User: The target is a phospholipase C/D domain-containing protein from Eubacteriales, possibly just one domain of it: MVINTHRVLSTIIYDKTYENLNFRLEFNYFLWGNIKPDVIPNLVIKSHYKAESLDLVINEILKLSKTPDVFQNLKAYYAFSEKIGVICHFLSDFFCMPHNKQWFLNSSKMLSHLKYENKLNKMAQNTQSLPELSLASVDKMESETLKSYIETNIEEYSLKEDYRNDMIYASNICAKIIEAVVLSINKEHSNKIMQIA

The starting nanobody, numbered sequentially, is: QVQLVESGGGLVQAGGSLRLSCAASGSTSRLNIMGWYRQAPGKQRELVATIFSLGQTDYADSVKGRFTISRDNAKNTVYLQMNSLKPEDTAVYYCRHSIRDLSGKYDYWGQGTQVTVSS

Modelled complex:
């Protein structure tokens, strides 16, 4: 997806999550995380494609779910919001048709890839909200569970070839992953309080 | 089960100030929104202000600049400082505590406290 598509998605994902979770990401840091991988010429982020980055994204999701200090200090809260944004950037690209069909492995398809993303972005410019999907929640914050969850939803997404479908799945999957991470952190916080008391 | 204890209502002259408080007990979740709603006679209950666990706030347009919501996480208590009170602020004020955890999302309401602003 192009930078402006990620910008539009970041707003929609932000709006989908904060009332459901009673938790508000820091919007500017979250937005920056969603666009940062395309803006900074990088030593950090090597591939925006599923085959190269899925296990890396899963490891970052798991690492963030073990970060109990996000409720205690603003610096940790800002860093968390940015890192969630970076995760959402890569998850959103997994639900982009050229990235899902592995067109990026073939240089002759690069022009078709760019044309697709430009059309997707034109639709995104007129999008203020997206419907909620009835997705299952993430059962466990474990590597194989997350991998199966993401891959199953990529398979369901791939049954339709529609620009709007890319954004619908991207926004809903990102919202579900944010929910799972935040609920896991809150559970760990509540367990610590119960042990002390 | 969460329990809410409200205080601070009463009668005040226009231009005066009141401070409402609401203490919550029985929850360890940090995924909570505390807030105040009000209902005047014959009207629907309306949002006044909300505050998230990390201190982010939202206000109704009718109270912006006059009312300030705050919270004390150590006491699990929410406050509403009401300045420059007007007769149209007369209502029953309800504390709300919305809690999210693994089992779901739950809303708890206080009993309400009367605020009366005389001209």
């Amino acid at each position: 997806m192009v930078i402006n598509t990620h910008r539009v998605l970041s707003t929609i994902i932000y709006d989908k999550t904060y009332e459901n979770l009673n938790f508000r990401l820091e919007f500017n840091y979250f937005l920056w995380g969603n666009i940062k991988p395309d803006v900074i010429p990088n030593l950090v982020i090597k591939s925006h494609y599923k085959a190269e980055s899925l296990d890396l994204v899963i490891n970052e999701i798991l690492k963030l779910s073990k970060t109990p200090d996000v409720f205690q200090n603003l610096k940790a809260y800002y860093a968390f919001s940015e890192k969630i944004g970076v995760i959402c950037h890569f998850l959103s690209d997994f639900f982009c048709m050229p990235h899902n069909k592995q067109w990026f492995l073939n240089s002759s398809k690069m022009l078709s890839h760019l044309k697709y993303e430009n059309k997707l972005n034109k639709m995104a410019q007129n999008t203020q909200s997206l419907p909620e999907l009835s997705l299952a929640s993430v059962d466990k914050m474990e590597s194989e569970t997350l991998k199966s969850y993401i891959e199953t939803n990529i398979e369901e997404y791939s049954l339709k070839e529609d620009y709007r479908n890319d954004m619908i799945y991207a926004s809903n999957i990102c919202a579900k992953i944010i929910e799972a991470v935040v609920l896991s952190i809150n559970k760990e916080h509540s367990n610590k309080i119960m042990q002390i008391a | 089960q969460v329990q809410l204890v409200e205080s601070g209502g009463g009668l005040v002259q226009a231009g005066g100030s009141l401070r409402l408080s609401c203490a919550a007990s029985g929850s360890t979740s940090r995924l909570n929104i505390m807030g105040w709603y009000r209902q005047a006679p014959g009207k629907q209950r309306e949002l006044v202000a909300t505050i998230f666990s990390l201190g982010q706030t939202d206000y109704a347009d009718s109270v912006k600049g006059r009312f300030t919501i705050s919270r004390d996480n150590a006491k699990n208590t929410v406050y509403l400082q009401m300045n420059s009170l007007k007769p149209e602020d007369t209502a029953v004020y309800y504390c709300r505590h919305s809690i999210r955890d693994l089992s779901g999302k739950y809303d708890y309401w206080g009993q309400g406290t009367q605020v009366t602003v005389s001209s």

Advisor: Every structure and binding effect discussed here is computed, not measured.

User: The first mutant combines L31V, L54R and L102Y. Binder L31 in CDR1 packs against target F23, F71, V182 and N186, L54 in CDR2 against F71 and Y77, and L102 in CDR3 against L183 and K187. How does it fare?

Advisor: It scores far below the start, which remains the incumbent. No reliable pose emerges. Three leucine contacts change together, so the blame cannot be assigned.

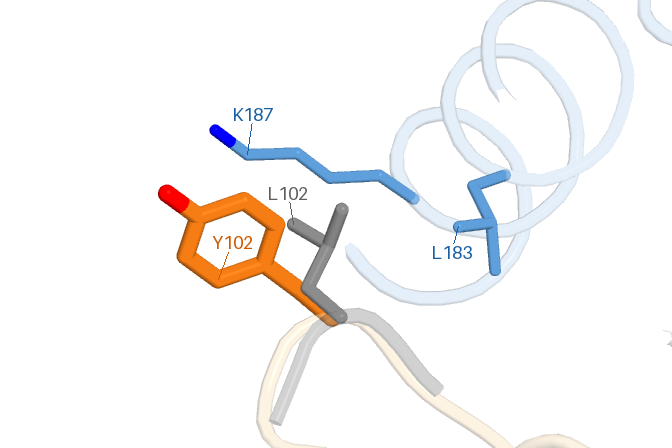
L102Y overlaid on the starting pose near target L183 and K187, with the old side chain gray, the new one orange and target residues blue. These views use one predicted model apiece and draw its polar contacts as dashes; the text follows the consensus of the predictions, so the two can differ.

User: What about I33Q, S53F and L54Y? Binder I33 rests on target N22, S53 makes no lasting contact, and L54 lies against F71 and Y77.

Advisor: This ranks better and becomes the incumbent. Q33 still meets target N22, F53 reaches F71, and Y54 adds L74 packing and a hydrogen bond to V70's backbone. Binder N32 gains a backbone hydrogen bond with N22, while R30 loses its bond to N186. Fuller burial of F71 may help, though no mutation is isolated.

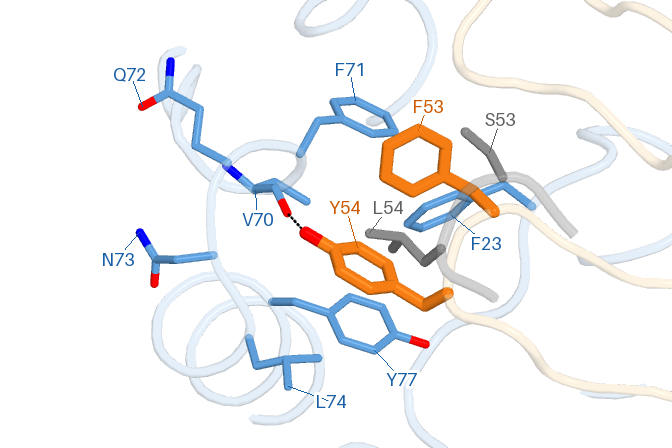
L54Y and S53F beside target V70, F71, L74 and Y77.

User: And L31V alone, where the leucine sits among target F23, F71, V182 and N186?

Advisor: It is predicted to diminish binding sharply, leaving no dependable pose. Valine is shorter and branches next to the backbone, so it probably underfills this largely hydrophobic pocket. This mutation could also account for the first mutant's result.

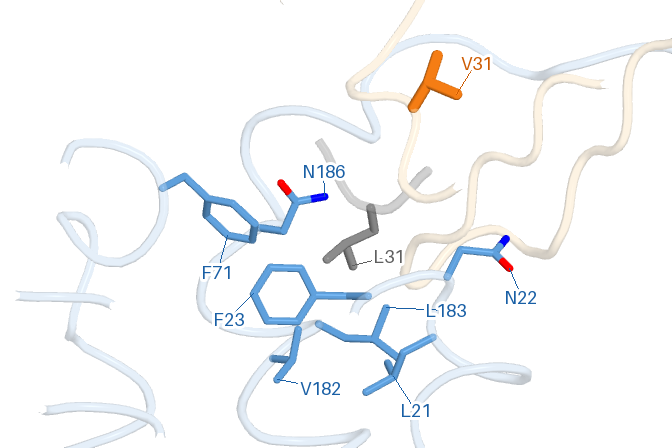
L31V overlaid on the incumbent's pose near target F23, F71, V182 and N186.

User: Next come R30V, L31M and K105H. Binder R30 contacts target F71 and hydrogen-bonds to H189, L31 fills its pocket, and K105 in CDR3 bonds to E19's backbone.

Advisor: The predicted effect is strongly negative, and the pose is uncertain. Valine has no side-chain hydrogen bonding, methionine lacks leucine's branched shape, and histidine has less reach than lysine. Any of these could contribute.

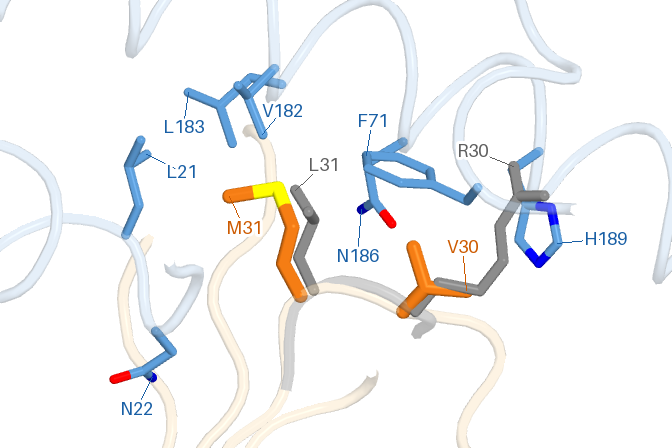
L31M and R30V near target F71, V182, N186 and H189.

User: How about L31H, R100G and Y108W? Besides pocket residue L31, this changes binder R100, which lies along target N20, L21, N22 and L183, bonds to N20's backbone and forms a salt bridge with E179. Y108 has no regular contact.

Advisor: It ranks far worse, with no convincing placement. A polar ring in the pocket and the loss of arginine's whole side chain are both plausible causes.

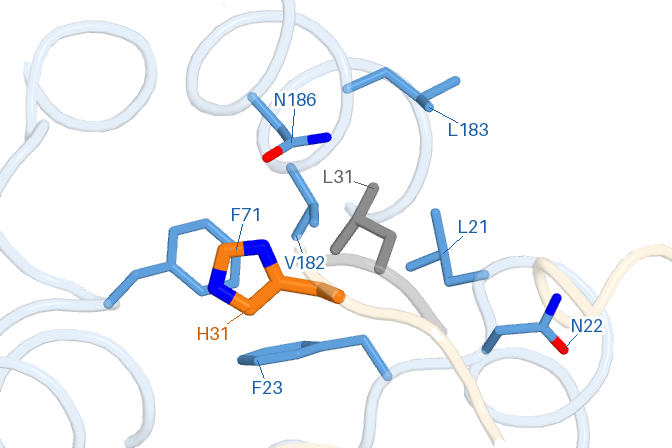
L31H overlaid on the incumbent's pose near target F23, F71 and V182.

User: What does R100L do by itself, given arginine's contacts with target N20, L21, N22, L183 and E179?

Advisor: It scores far below the incumbent and yields no trustworthy pose. Leucine offers hydrophobic surface but cannot form the salt bridge or side-chain hydrogen bonds. The site seems to want a long stem with a charged, hydrogen-bonding tip.

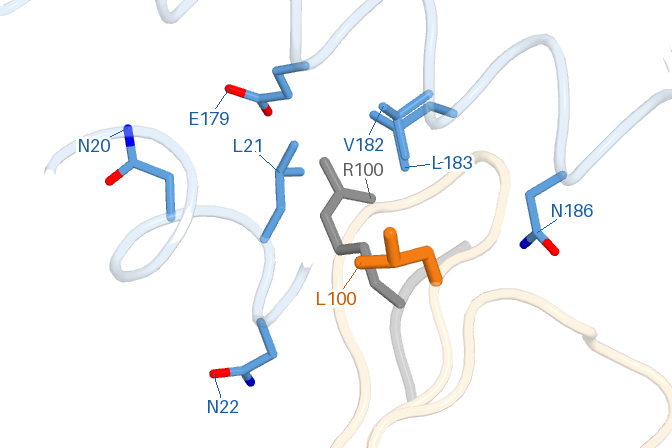
R100L near target N20, L21, E179 and L183.

User: Take S29T, N32G and L102G. Binder S29 hydrogen-bonds to target N186, N32 pairs backbones with N22, and L102 touches L183 and K187.

Advisor: Together they are predicted to diminish binding greatly, and the pose is unresolved. Threonine keeps a hydroxyl and glycine keeps the backbone groups, so the contacts offer no clear explanation. Two new glycines might loosen the loops.

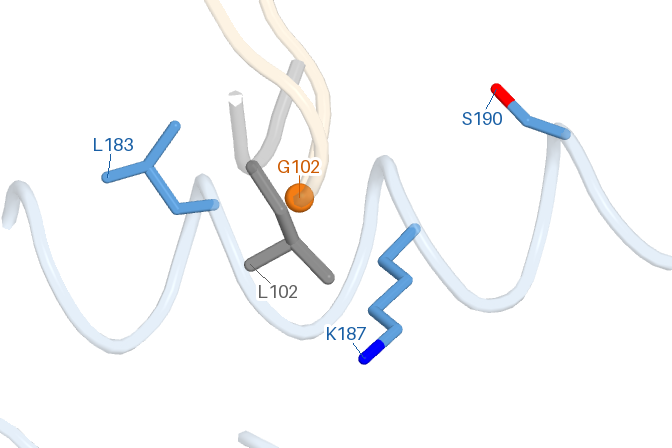
L102G near target L183 and K187.

User: And L31F, Y54L and S98Y? Binder L31 occupies the pocket, Y54 meets target V70, F71, L74 and Y77, and S98 in CDR3 hydrogen-bonds to N22 through both backbone and side chain.

Advisor: This mutant ranks much worse, without a credible pose. Leucine at 54 is already compatible with the starting complex, so crowding by the rings at 31 or 98 seems likelier.

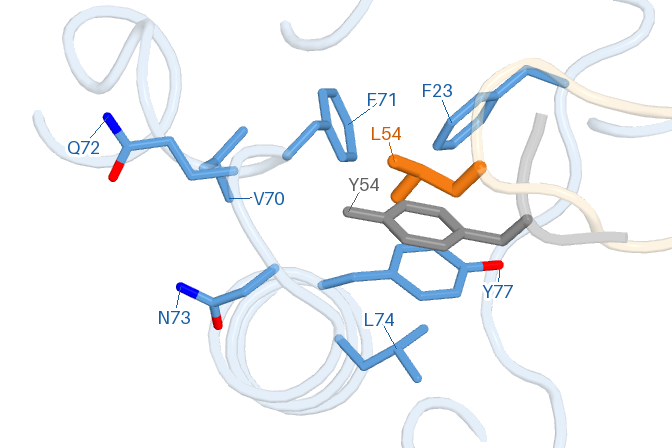
Y54L beside target V70, F71, L74 and Y77.

User: Now Y54L comes with I99V and L102V. Binder Y54 has those same contacts, I99 grazes target N22, and L102 leans on L183 and K187.

Advisor: The predicted effect is positive, making this the incumbent. L54 retains target F71 and Y77, V99 still grazes N22, and V102 only brushes L183. Binder R30 regains its backbone bond to N186, Q33 hydrogen-bonds to N22, and K105 forms a salt bridge with E19, although R100 stops packing against N22. The smaller side chains may let the loops settle into better polar contacts.

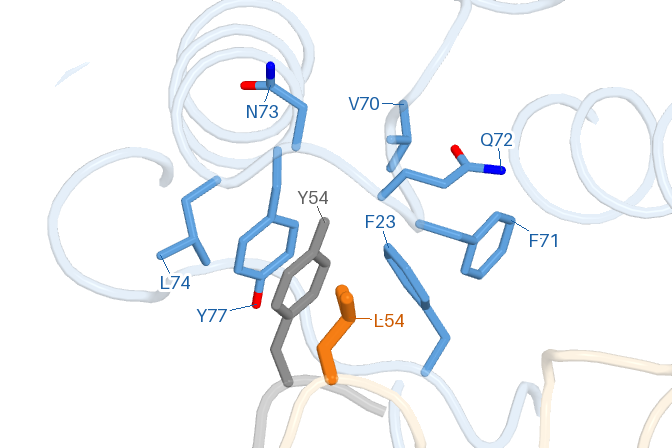
Y54L near target V70, F71 and Y77.

User: What of S29G, S98G and R100K? Binder S29 bonds to target N186 and S98 to N22, while R100 engages N20, L21, L183 and E179.

Advisor: It scores well below the incumbent, with no secure pose. Both hydroxyls disappear, and lysine keeps the charge but lacks arginine's broad hydrogen-bonding head. Lysine's own effect cannot be separated out.

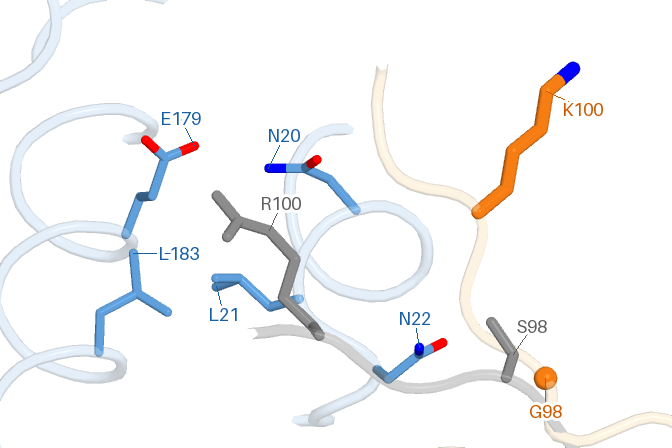
R100K and S98G overlaid on the incumbent's pose near target N20, N22 and E179.

User: Consider T28N, L31K and L54D. Binder T28 has no consistent partner, L31's pocket now includes target L183, and L54 covers F71 and Y77.

Advisor: The predicted effect is heavily negative, and no clear pose forms. Charges replace leucines at two largely hydrophobic sites, where shedding water would probably be costly.

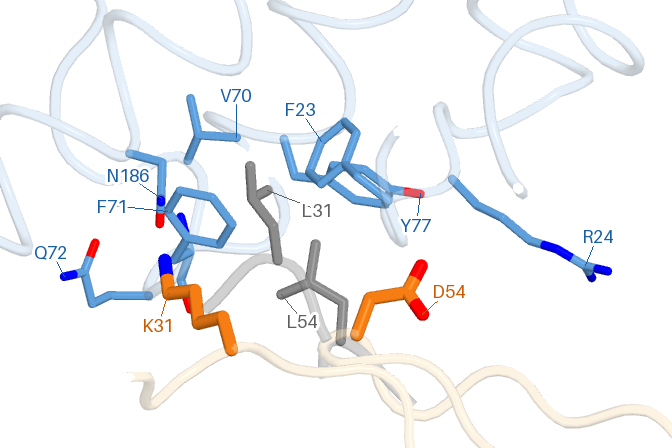
L31K and L54D overlaid on the incumbent's pose near target F23, F71 and Y77.

User: How do R30L, L31I and F53I fare? All three original residues touch target F71, with R30 also bonding to N186 and H189, and L31 reaching F23, V182, L183 and N186.

Advisor: They rank far worse, although a pose persists. L30 keeps its packing and backbone bond but loses the hydrogen bond to target H189. I31 misses F23, and I53 only skims F71. Binder F52 also loses F23, and K105 its salt bridge with E19. Hydrophobicity alone seems insufficient without the matching shape.

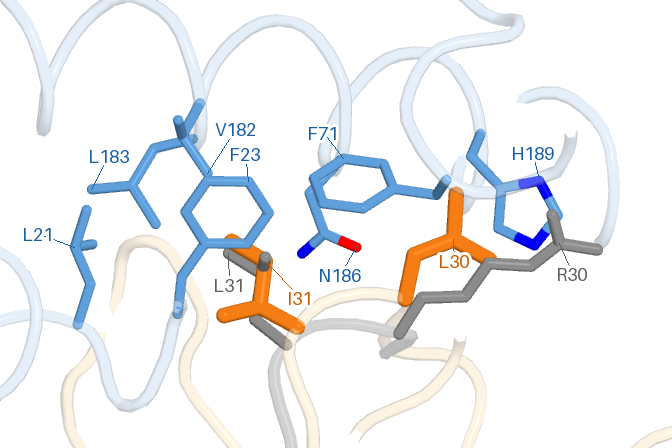
L31I and R30L near target F23, F71, N186 and H189.

User: And R30E, V99E and R100Y? Binder R30 contacts target F71, N186 and H189, V99 brushes N22, and R100 bridges to E179 beside N20, L21 and L183.

Advisor: These are predicted to diminish binding severely, with no well-defined pose. The salt bridge becomes impossible, and the shift toward negative charge may be unfavorable near target E19 and E179.

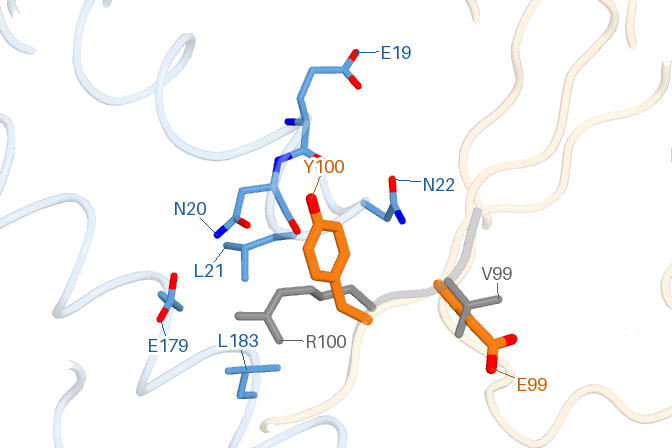
R100Y and V99E overlaid on the incumbent's pose near target E19, N22 and E179.

User: What about L31Y alone, replacing the leucine among target F23, F71, V182, L183 and N186?

Advisor: It scores far below the incumbent and cannot be placed reliably. Tyrosine is probably too bulky. Since valine also ranks far worse on its own, the pocket appears selective for size and shape.

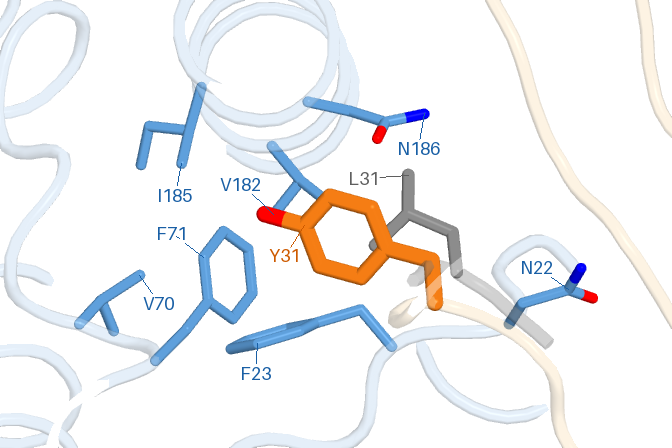
L31Y near target F23, F71, V182 and N186.

User: And R30S? The arginine packs against target F71 and H189, hydrogen-bonds to H189, and bonds through its backbone to N186.

Advisor: It is predicted to boost binding and becomes the incumbent. S30 keeps both hydrogen bonds and the F71 contact, giving up only the H189 packing. A compact hydroxyl may do the same job without immobilizing a long, flexible chain.

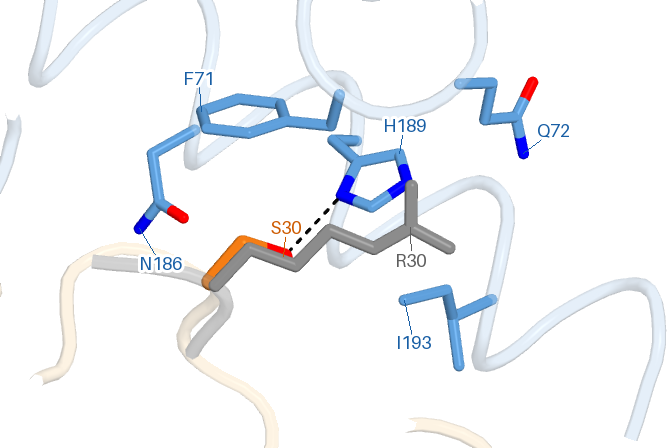
R30S near target F71, N186 and H189.

User: What does V102L do, where the binder's valine only brushes target L183?

Advisor: The predicted effect is about neutral, so the incumbent keeps V102. Leucine restores packing with target L183 and K187, and binder T28 picks up I193. These contacts apparently add little, perhaps because they lie at the interface's edge.

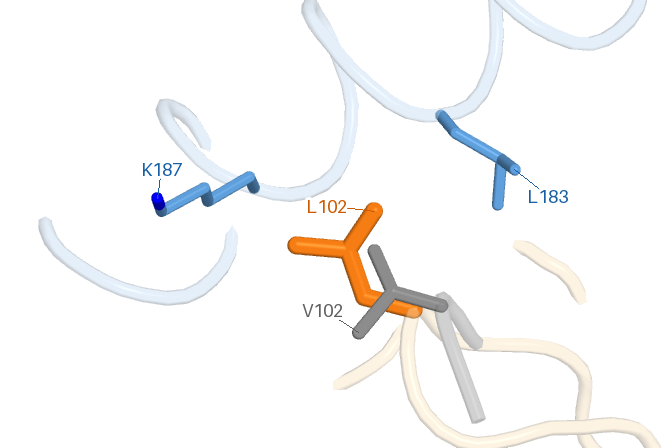
V102L near target L183 and K187.

User: How about S98I? The serine hydrogen-bonds to target N22 through its backbone and side chain.

Advisor: It ranks far worse and has no dependable pose. Isoleucine removes the hydroxyl and adds branched bulk, probably disrupting a close polar fit with N22.

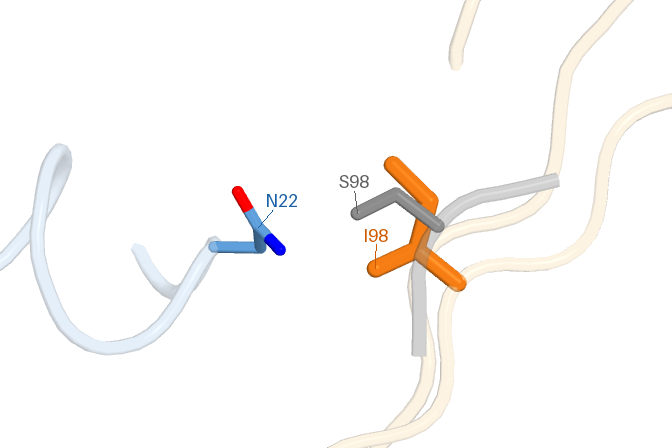
S98I beside target N22.

User: Then N32L, F52G and K105R? Binder N32 pairs backbones with target N22, and F52 lies against Y18, N22, F23 and R24. K105 touches N20 and holds E19 by a salt bridge and a hydrogen bond to its backbone.

Advisor: The predicted effect is strongly negative, with the pose undetermined. Removing F52's broad aromatic contact is the likeliest cause, though it is not isolated.

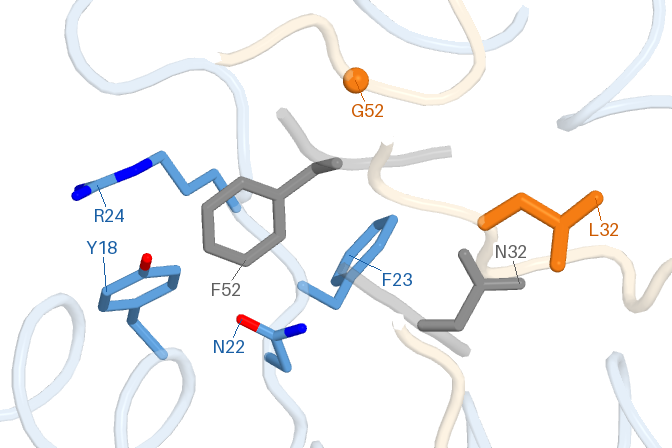
F52G and N32L near target Y18, N22, F23 and R24.

User: Which design comes out best, and what does this target want?

Advisor: The best carries R30S, I33Q, S53F, I99V and L102V, with leucine restored at 54. It ranks far better than the start and has a confidently predicted interface. Its sequence is: QVQLVESGGGLVQAGGSLRLSCAASGSTSSLNQMGWYRQAPGKQRELVATIFFLGQTDYADSVKGRFTISRDNAKNTVYLQMNSLKPEDTAVYYCRHSVRDVSGKYDYWGQGTQVTVSS

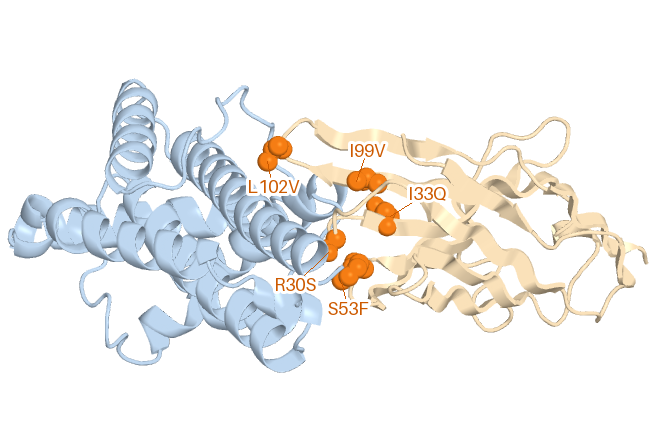
The final complex, with the target pale blue, the binder pale orange and side chains differing from the start as orange spheres.

The predictions most clearly favor three binder residues, each supported by single mutations: L31 in the pocket formed by target F23, F71, V182 and N186; small, polar S98 against N22; and R100 reaching across L21 and L183 to E179. At binder position 30, they prefer serine to arginine, while 102 accepts valine or leucine.

The supporting contacts are less directly tested. Binder F52, F53 and L54 cover the target's aromatic surface at Y18, F23, F71 and Y77. Binder S29 bonds to N186, N32 and Q33 to N22, and Q56 to Y77, while D58 pairs with target R24, and R96 and K105 with E19.

The predictions argue against resizing L31, putting hydrophobic bulk at 98 or removing the charged tip at 100, and more tentatively against charges on the aromatic patch or new glycines at contact positions. They favor a close fit with satisfied hydrogen bonds over simply adding surface.